Q: The target is a CopG family ribbon-helix-helix protein from Desulfolutivibrio, or possibly one domain of it: MNAYPALFERNEKGGFVVSFPDLPGCFTEGDTEVEAMTMAVDAMDGYLGLLRSNGEDVPVPSPLSGVAVPPGGFLALVPVPGNDPEPIPVRISVSINQKLLTDIDRRAKREGMTRSGFLAAGARQLLRQLQE

The starting binder is this nanobody: QVQLVETGGGLVQAGGSLRLSCAASGNTFGINSMGWYRQAPGKQRELVAAIARRGYTNYADSVQGRFTISRDNAKNAVYLQMNSLTPEDTAVYFCNALRMDRSSGRFYEAYWGQGTQVTVSS

Predicted structure:
Amino acid sequence: MNAYPALFERNEKGGFVVSFPDLPGCFTEGDTEVEAMTMAVDAMDGYLGLLRSNGEDVPVPSPLSGVAVPPGGFLALVPVPGNDPEPIPVRISVSINQKLLTDIDRRAKREGMTRSGFLAAGARQLLRQLQE
Amino acid sequence: QVQLVETGGGLVQAGGSLRLSCAASGNTFGINSMGWYRQAPGKQRELVAAIARRGYTNYADSVQGRFTISRDNAKNAVYLQMNSLTPEDTAVYFCNALRMDRSSGRFYEAYWGQGTQVTVSS
């Protein structure tokens, strides 16, 4: 999952202004840290969508250690919602009904797939069907 | 639909100054971020400076302290004062504007000007 560093700074009314060192012109605000993060996710996601629709490469996220922080500000990583899976798989733990899992494994074997490959393929299909 | 018109480019000697202007017209409701990008021959377009509707700014490191961005919200205009110019500042400068959905803060439309040439001679 990709994430971009964002700089959170207090504004004059006690809330936060958010900016992205890697995404010039992507600004937003929130009255609380939680609201500012929520707004930052939406602003960033829209901004990245605009870059892609214009045929531009999205910037590579900077590491947090490489970003200067003005006094009174702080950095946080803002995750990219719905980002396509990285080539590096993530291990997770899930609970699945035993009968369903048996059916999954049987069909995956028939199709020449691993359990994780089958689950990922199913999730991709469902996401396409639920297009937002 | 938004149209962006840049003015103020030209030829200038190293160490000199120029002031770029860009005015937005048309349906400007929701325009939030405005700014300037530049593209030198053979290079990717890069940020020079951006400014939010409420005046927050960011600048490329290469122009920090030399360039100042400002805006006039009533006119939907953005300005770039460029001081201490060097030949490395030679590029086509593009005005940019981003439209934001006020309820979510999501940017969903981007507009670009035609560009104005800035040439800095040695």

Where do they meet?

A: All structures and binding effects here are computed, not measured. Numbering is sequential along each chain, not by an antibody scheme. The binder's CDR2 covers target strands carrying Val17, Phe27 and Glu29. CDR1 and the framework meet the target loop at Pro24 and Gly25, while CDR3 lies against the target helix around Asp42 to Tyr47.

Q: Is Ser33Leu + Tyr56Phe + Glu109Trp in the binder an upgrade?

A: No, a large predicted downgrade, so the start remains the incumbent, the best design so far. Its Ser33 hydrogen-bonds to the target's Gly25 backbone, Tyr56 rests on target Val17 and Phe27, and Glu109 grazes target Leu50. The mutant cannot be placed reliably, leaving its contacts unknown.

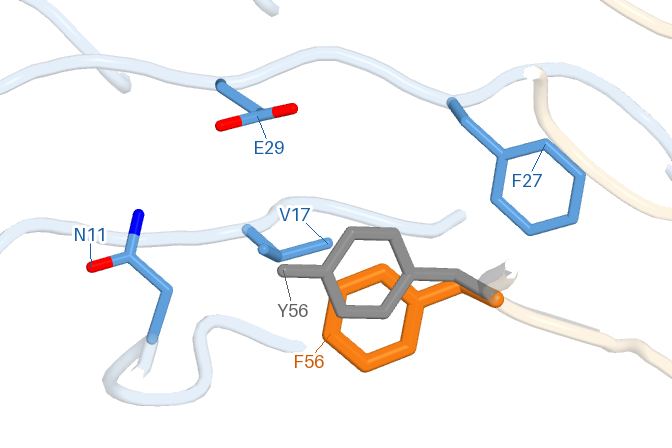
Tyr56Phe overlaid on the incumbent's pose, with the old side chain gray, the new one orange, and target residues including Val17 and Phe27 blue. The close-ups each come from a single predicted structure, whose polar contacts are dashed; the discussion ignores those that don't recur across predictions.

Q: Rate Leu98Tyr + Gly105Asp: helps, hurts, or neutral?

A: It hurts predicted binding badly. In CDR3, Leu98 lies against target Tyr47, and Gly105 skims target Thr28, Met39 and Ala43. No dependable pose emerges; either larger side chain might crowd the helix.

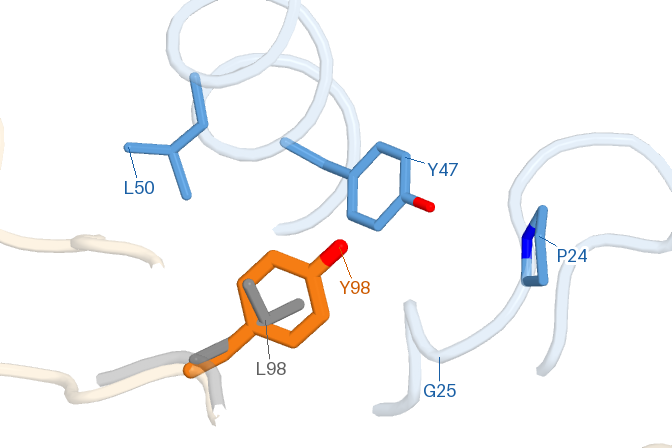
Leu98Tyr overlaid near target Pro24, Tyr47 and Leu50.

Q: True or false: relative to the incumbent, Ile51Val + Phe107Tyr would favor binding.

A: True in the prediction, and both changes carry forward. CDR3's Tyr107 keeps the ring's packing against target Cys26, Phe27 and Ala43 and adds a hydrogen bond to the Phe27 backbone, plausibly through its hydroxyl. Binder position 51 only brushes that phenylalanine either way, and Ser33 loses its packing with target Gly25.

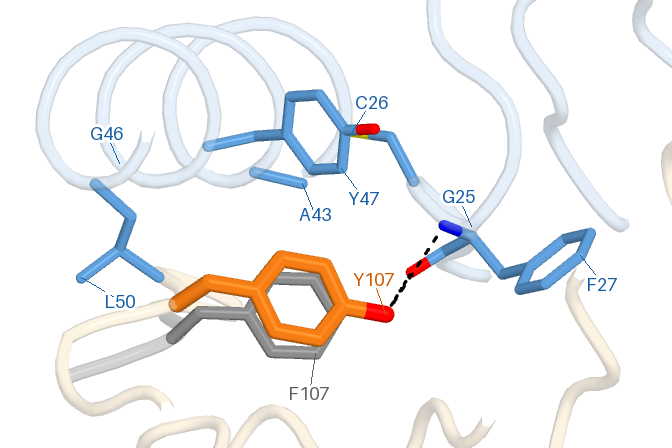
Phe107Tyr in the new pose, near target Cys26, Phe27 and Ala43.

Q: Is Ala50Trp + Arg102Val favorable?

A: No, it is modelled as strongly unfavorable. CDR2's Ala50 sits against target Phe27, while CDR3's Arg102 hardly reaches target Met39. Tryptophan may not fit the alanine's space, but without a trustworthy pose that is conjecture.

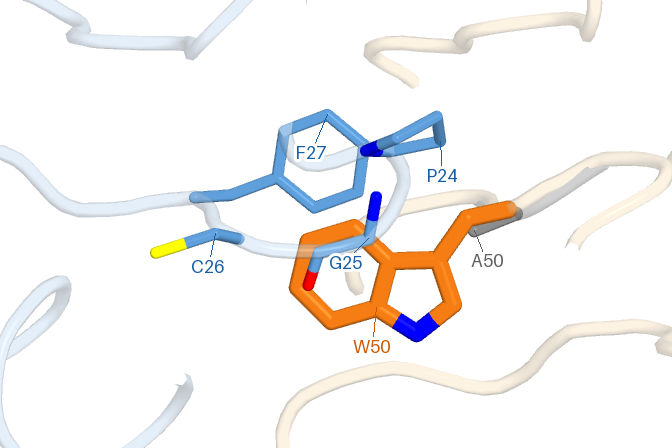
Ala50Trp overlaid near target Pro24 through Phe27.

Q: Does Ala52Gln give the target a stronger partner?

A: No, a weaker one is predicted. This CDR2 residue still contacts target Phe27 and even gains a hydrogen bond to target Glu29, so the contacts do not explain the loss.

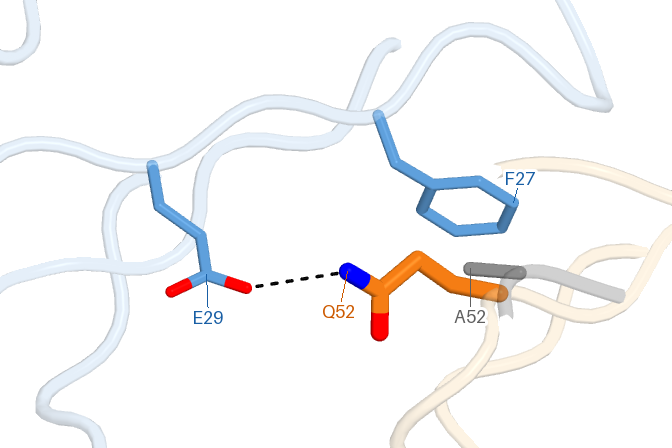
Ala52Gln beside target Phe27 and Glu29.

Q: Is Ala52Ile + Leu98Ser bad news for binding?

A: Yes, the prediction is very bad news. The mutant has no credible placement. Isoleucine adds branched bulk where alanine meets target Phe27, and serine removes the hydrophobic side chain against target Tyr47; either could be responsible.

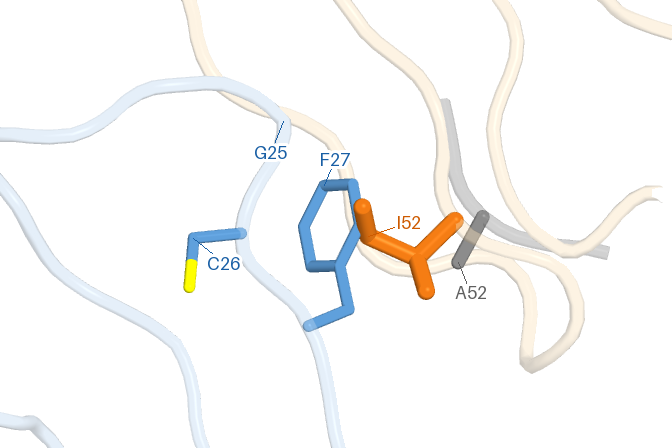
Ala52Ile overlaid near target Gly25, Cys26 and Phe27.

Q: Is Tyr56Asn + Tyr107Lys an upgrade?

A: No, a computed downgrade. Asn56 trades packing on target Val17 and Phe27 for a hydrogen bond to target Glu9, and Lys107 finds no lasting contact. The binder shifts: its Arg53 forms a salt bridge with target Glu29, its Met100 meets target Asp42 and Ala43, and its Arg106 loses some helix packing. The gains apparently cannot replace two aromatic rings.

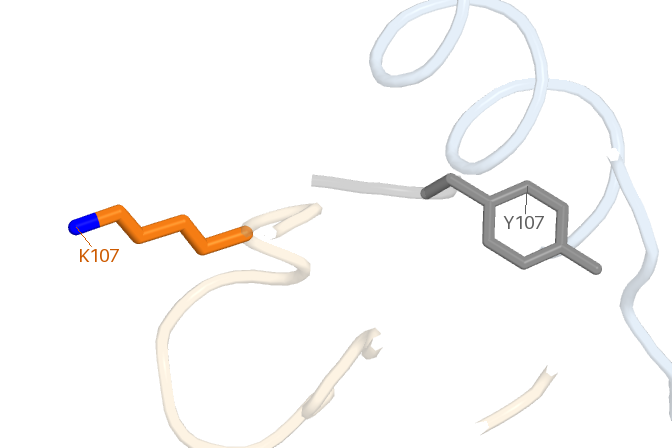
Tyr107Lys, with the old binder laid onto the new pose.

Q: Does Arg54Tyr + Ser103Asn + Tyr108Thr help, hurt, or do neither?

A: It helps predicted binding and becomes the incumbent. In CDR2, Tyr54 swaps a salt bridge with target Glu29 for a hydrogen bond and keeps the packing. In CDR3, position 103 still has no steady contact, and 108 still grazes target Leu50. Binder Asn32 gains a hydrogen bond to the target's Phe27 backbone, and Tyr107 reaches target Tyr47. No single change can be credited.

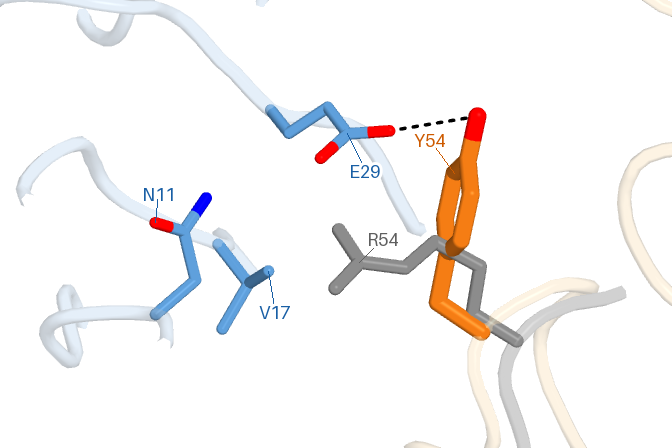
Arg54Tyr near target Asn11, Val17 and Glu29.

Q: True or false: Ser104Asn + Arg106Trp + Tyr107His would favor binding.

A: False; it is expected to disfavor binding sharply. Ser104 scarcely meets target Asp42, but Arg106 lies along the helix and pairs with target Asp45. Tryptophan lacks that charge, and histidine lacks tyrosine's reach. Either may matter, though no reliable pose is available to show it.

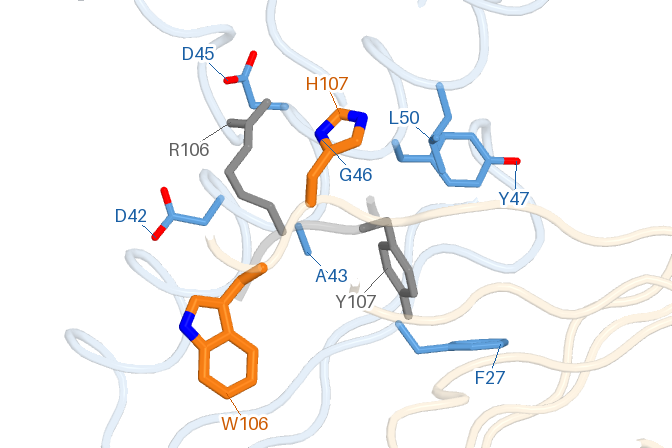
Arg106Trp + Tyr107His overlaid near target Phe27, Asp42 and Asp45.

Q: Is Val51Ile + Tyr107Phe + Thr108Tyr favorable?

A: No, it is predicted to be highly unfavorable. Phe107 keeps the packing, but both it and binder Asn32 lose their hydrogen bonds to the target's Phe27 backbone, a likely part of the cost. Binder positions 51 and 108 remain marginal contacts, while Met100 gains packing on target Thr28.

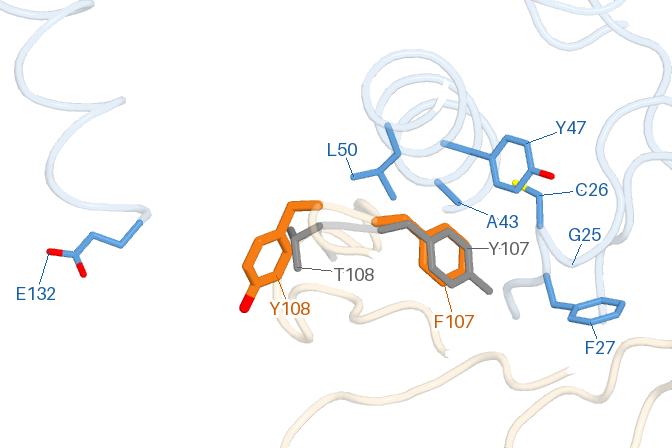
Tyr107Phe + Thr108Tyr near target Phe27, Tyr47 and Leu50.

Q: Does Val51Glu + Met100Leu + Tyr107Thr make a stronger partner?

A: No, a far weaker one in the model. Val51 and Met100 touch the target only lightly, around its Phe27, whereas Tyr107 fits between its strand and helix. Losing that ring is a plausible cause, as is the new charge, but the mutant's placement is uncertain.

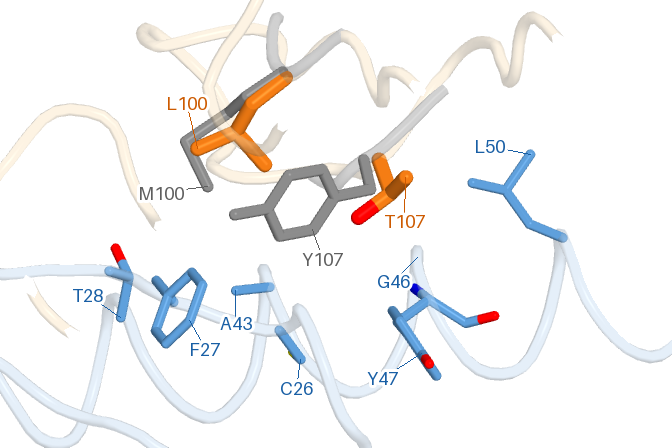
Met100Leu + Tyr107Thr overlaid near target Phe27, Thr28 and Ala43.

Q: Is Ser33Tyr + Leu98Tyr bad news?

A: Yes, predicted binding falls steeply. The incumbent's Ser33 bonds to the target's Gly25 backbone and touches its Phe27, while Leu98 meets target Tyr47. Two added rings may overfill this region; no convincing complex is found.

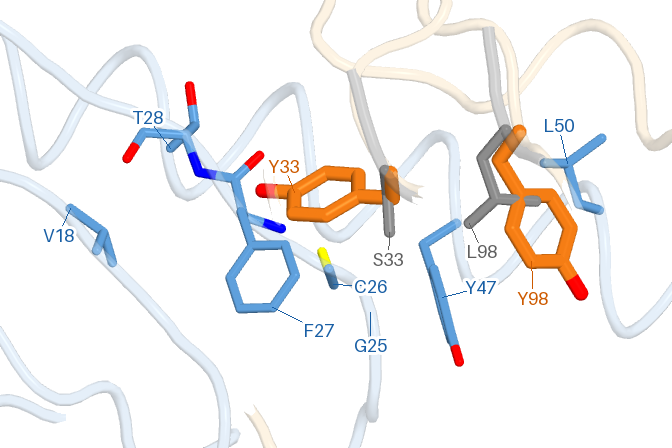
Ser33Tyr + Leu98Tyr overlaid near target Gly25, Phe27 and Tyr47.

Q: Is Ala50Ile + Leu98Trp + Tyr107Asn an upgrade?

A: No, a severe modelled downgrade. All three original residues contact target Phe27 or Tyr47. Two grow and one loses its ring, and with the pose unresolved, their effects cannot be separated.

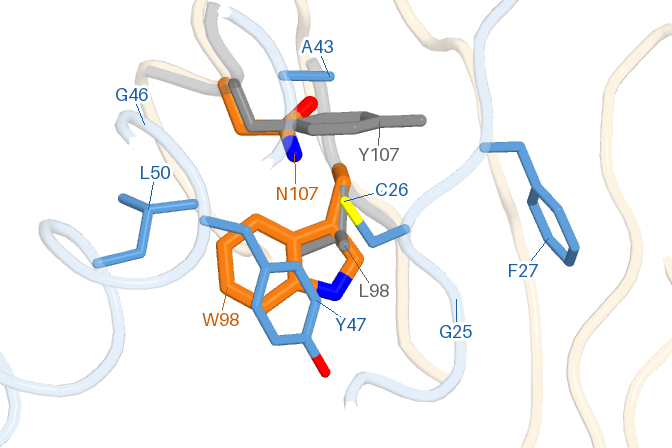
Leu98Trp + Tyr107Asn overlaid near target Phe27, Ala43 and Tyr47.

Q: Rate Tyr107Phe alone: helps, hurts, or neutral?

A: It hurts predicted binding. The ring still meets target Cys26, Ala43 and Tyr47, but loses its packing and hydrogen bond with target Phe27. Binder Asn32 loses its bond there too. This isolates the hydroxyl, which appears to help anchor CDR3 to the strand.

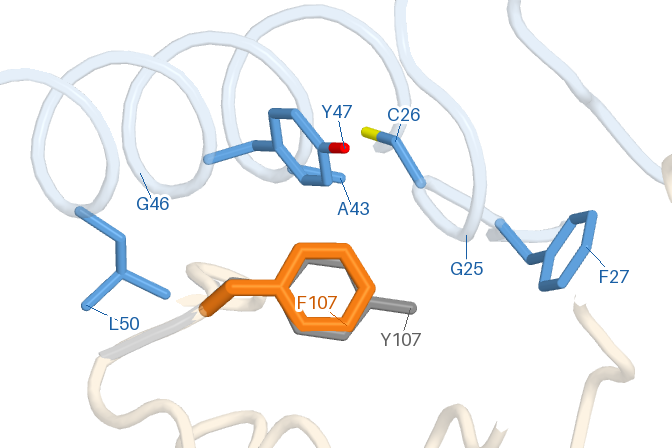
Tyr107Phe in the new pose, near target Cys26, Phe27 and Tyr47.

Q: True or false: Ala52Asn + Tyr107Phe would favor binding.

A: False; computed binding is far worse. The losses of Tyr107Phe recur, and although Asn52 touches target Phe27, binder Ala50 no longer does. The steeper fall suggests that asparagine, like glutamine, suits position 52 less than alanine does.

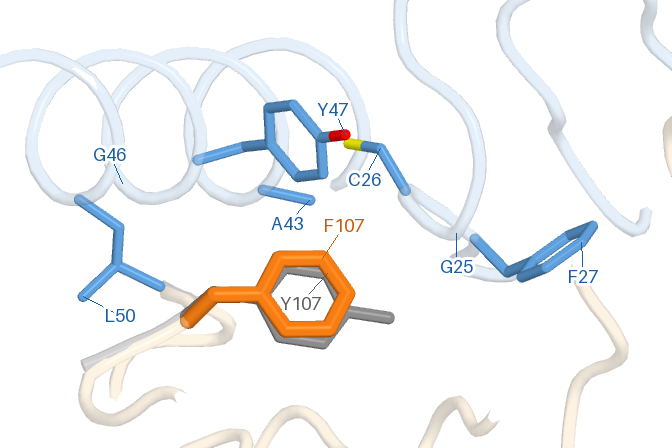
Tyr107Phe in the double mutant, near target Phe27, Ala43 and Tyr47.

Q: Is Asn58Gln favorable?

A: Yes, it is predicted to be favorable, and it is kept. CDR2's Asn58 already touches target Phe27 and hydrogen-bonds to the target's Gly25 backbone. Glutamine retains both and, probably through its extra methylene, also bonds to the target's Phe20 backbone. Binder Tyr37 gains packing on target Pro24, and Tyr54 gains packing on target Val17 and a bond to the target's Thr28 backbone, although Asn32 loses its bond.

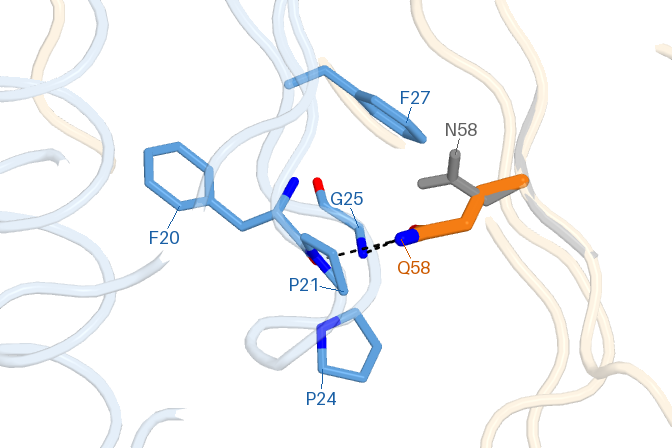
Asn58Gln in the new pose, near target Phe20, Gly25 and Phe27.

Q: Which design is best overall?

A: The one carrying Ile51Val + Arg54Tyr + Asn58Gln + Ser103Asn + Phe107Tyr + Tyr108Thr, with a confidently modelled interface and far better predicted binding than the start: QVQLVETGGGLVQAGGSLRLSCAASGNTFGINSMGWYRQAPGKQRELVAAVARYGYTQYADSVQGRFTISRDNAKNAVYLQMNSLTPEDTAVYFCNALRMDRNSGRYTEAYWGQGTQVTVSS

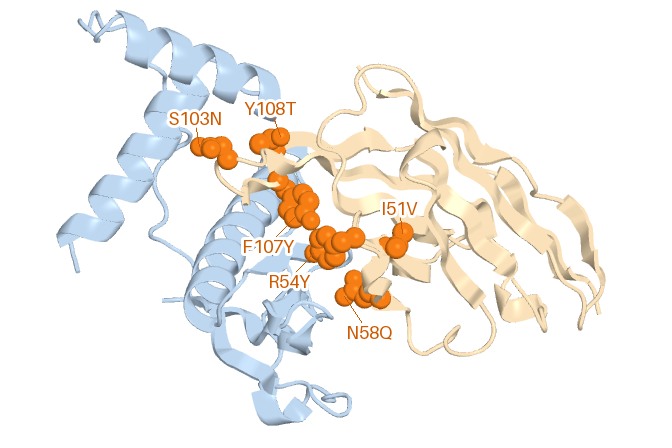
The final complex, with the target pale blue, the binder pale orange and the changed side chains as orange spheres.

Q: What does this target want from a binder?

A: The predictions favor close packing around target Phe27, plus hydrogen bonds to the nearby backbone. The clearest evidence is for binder Tyr107 and Gln58, each tested by a single change. Alanine is preferred at binder position 52, where glutamine's extra hydrogen bond does not pay.

With less certainty, because these changes come in groups, they favor small binder residues at 33 and 50, tyrosines at 54 and 56 over the strands, leucine at 98 against target Tyr47, and arginine at 106 beside target Asp45. They argue against adding bulk at binder positions 33, 50, 52 or 98, and against removing either the ring or the hydroxyl at 107.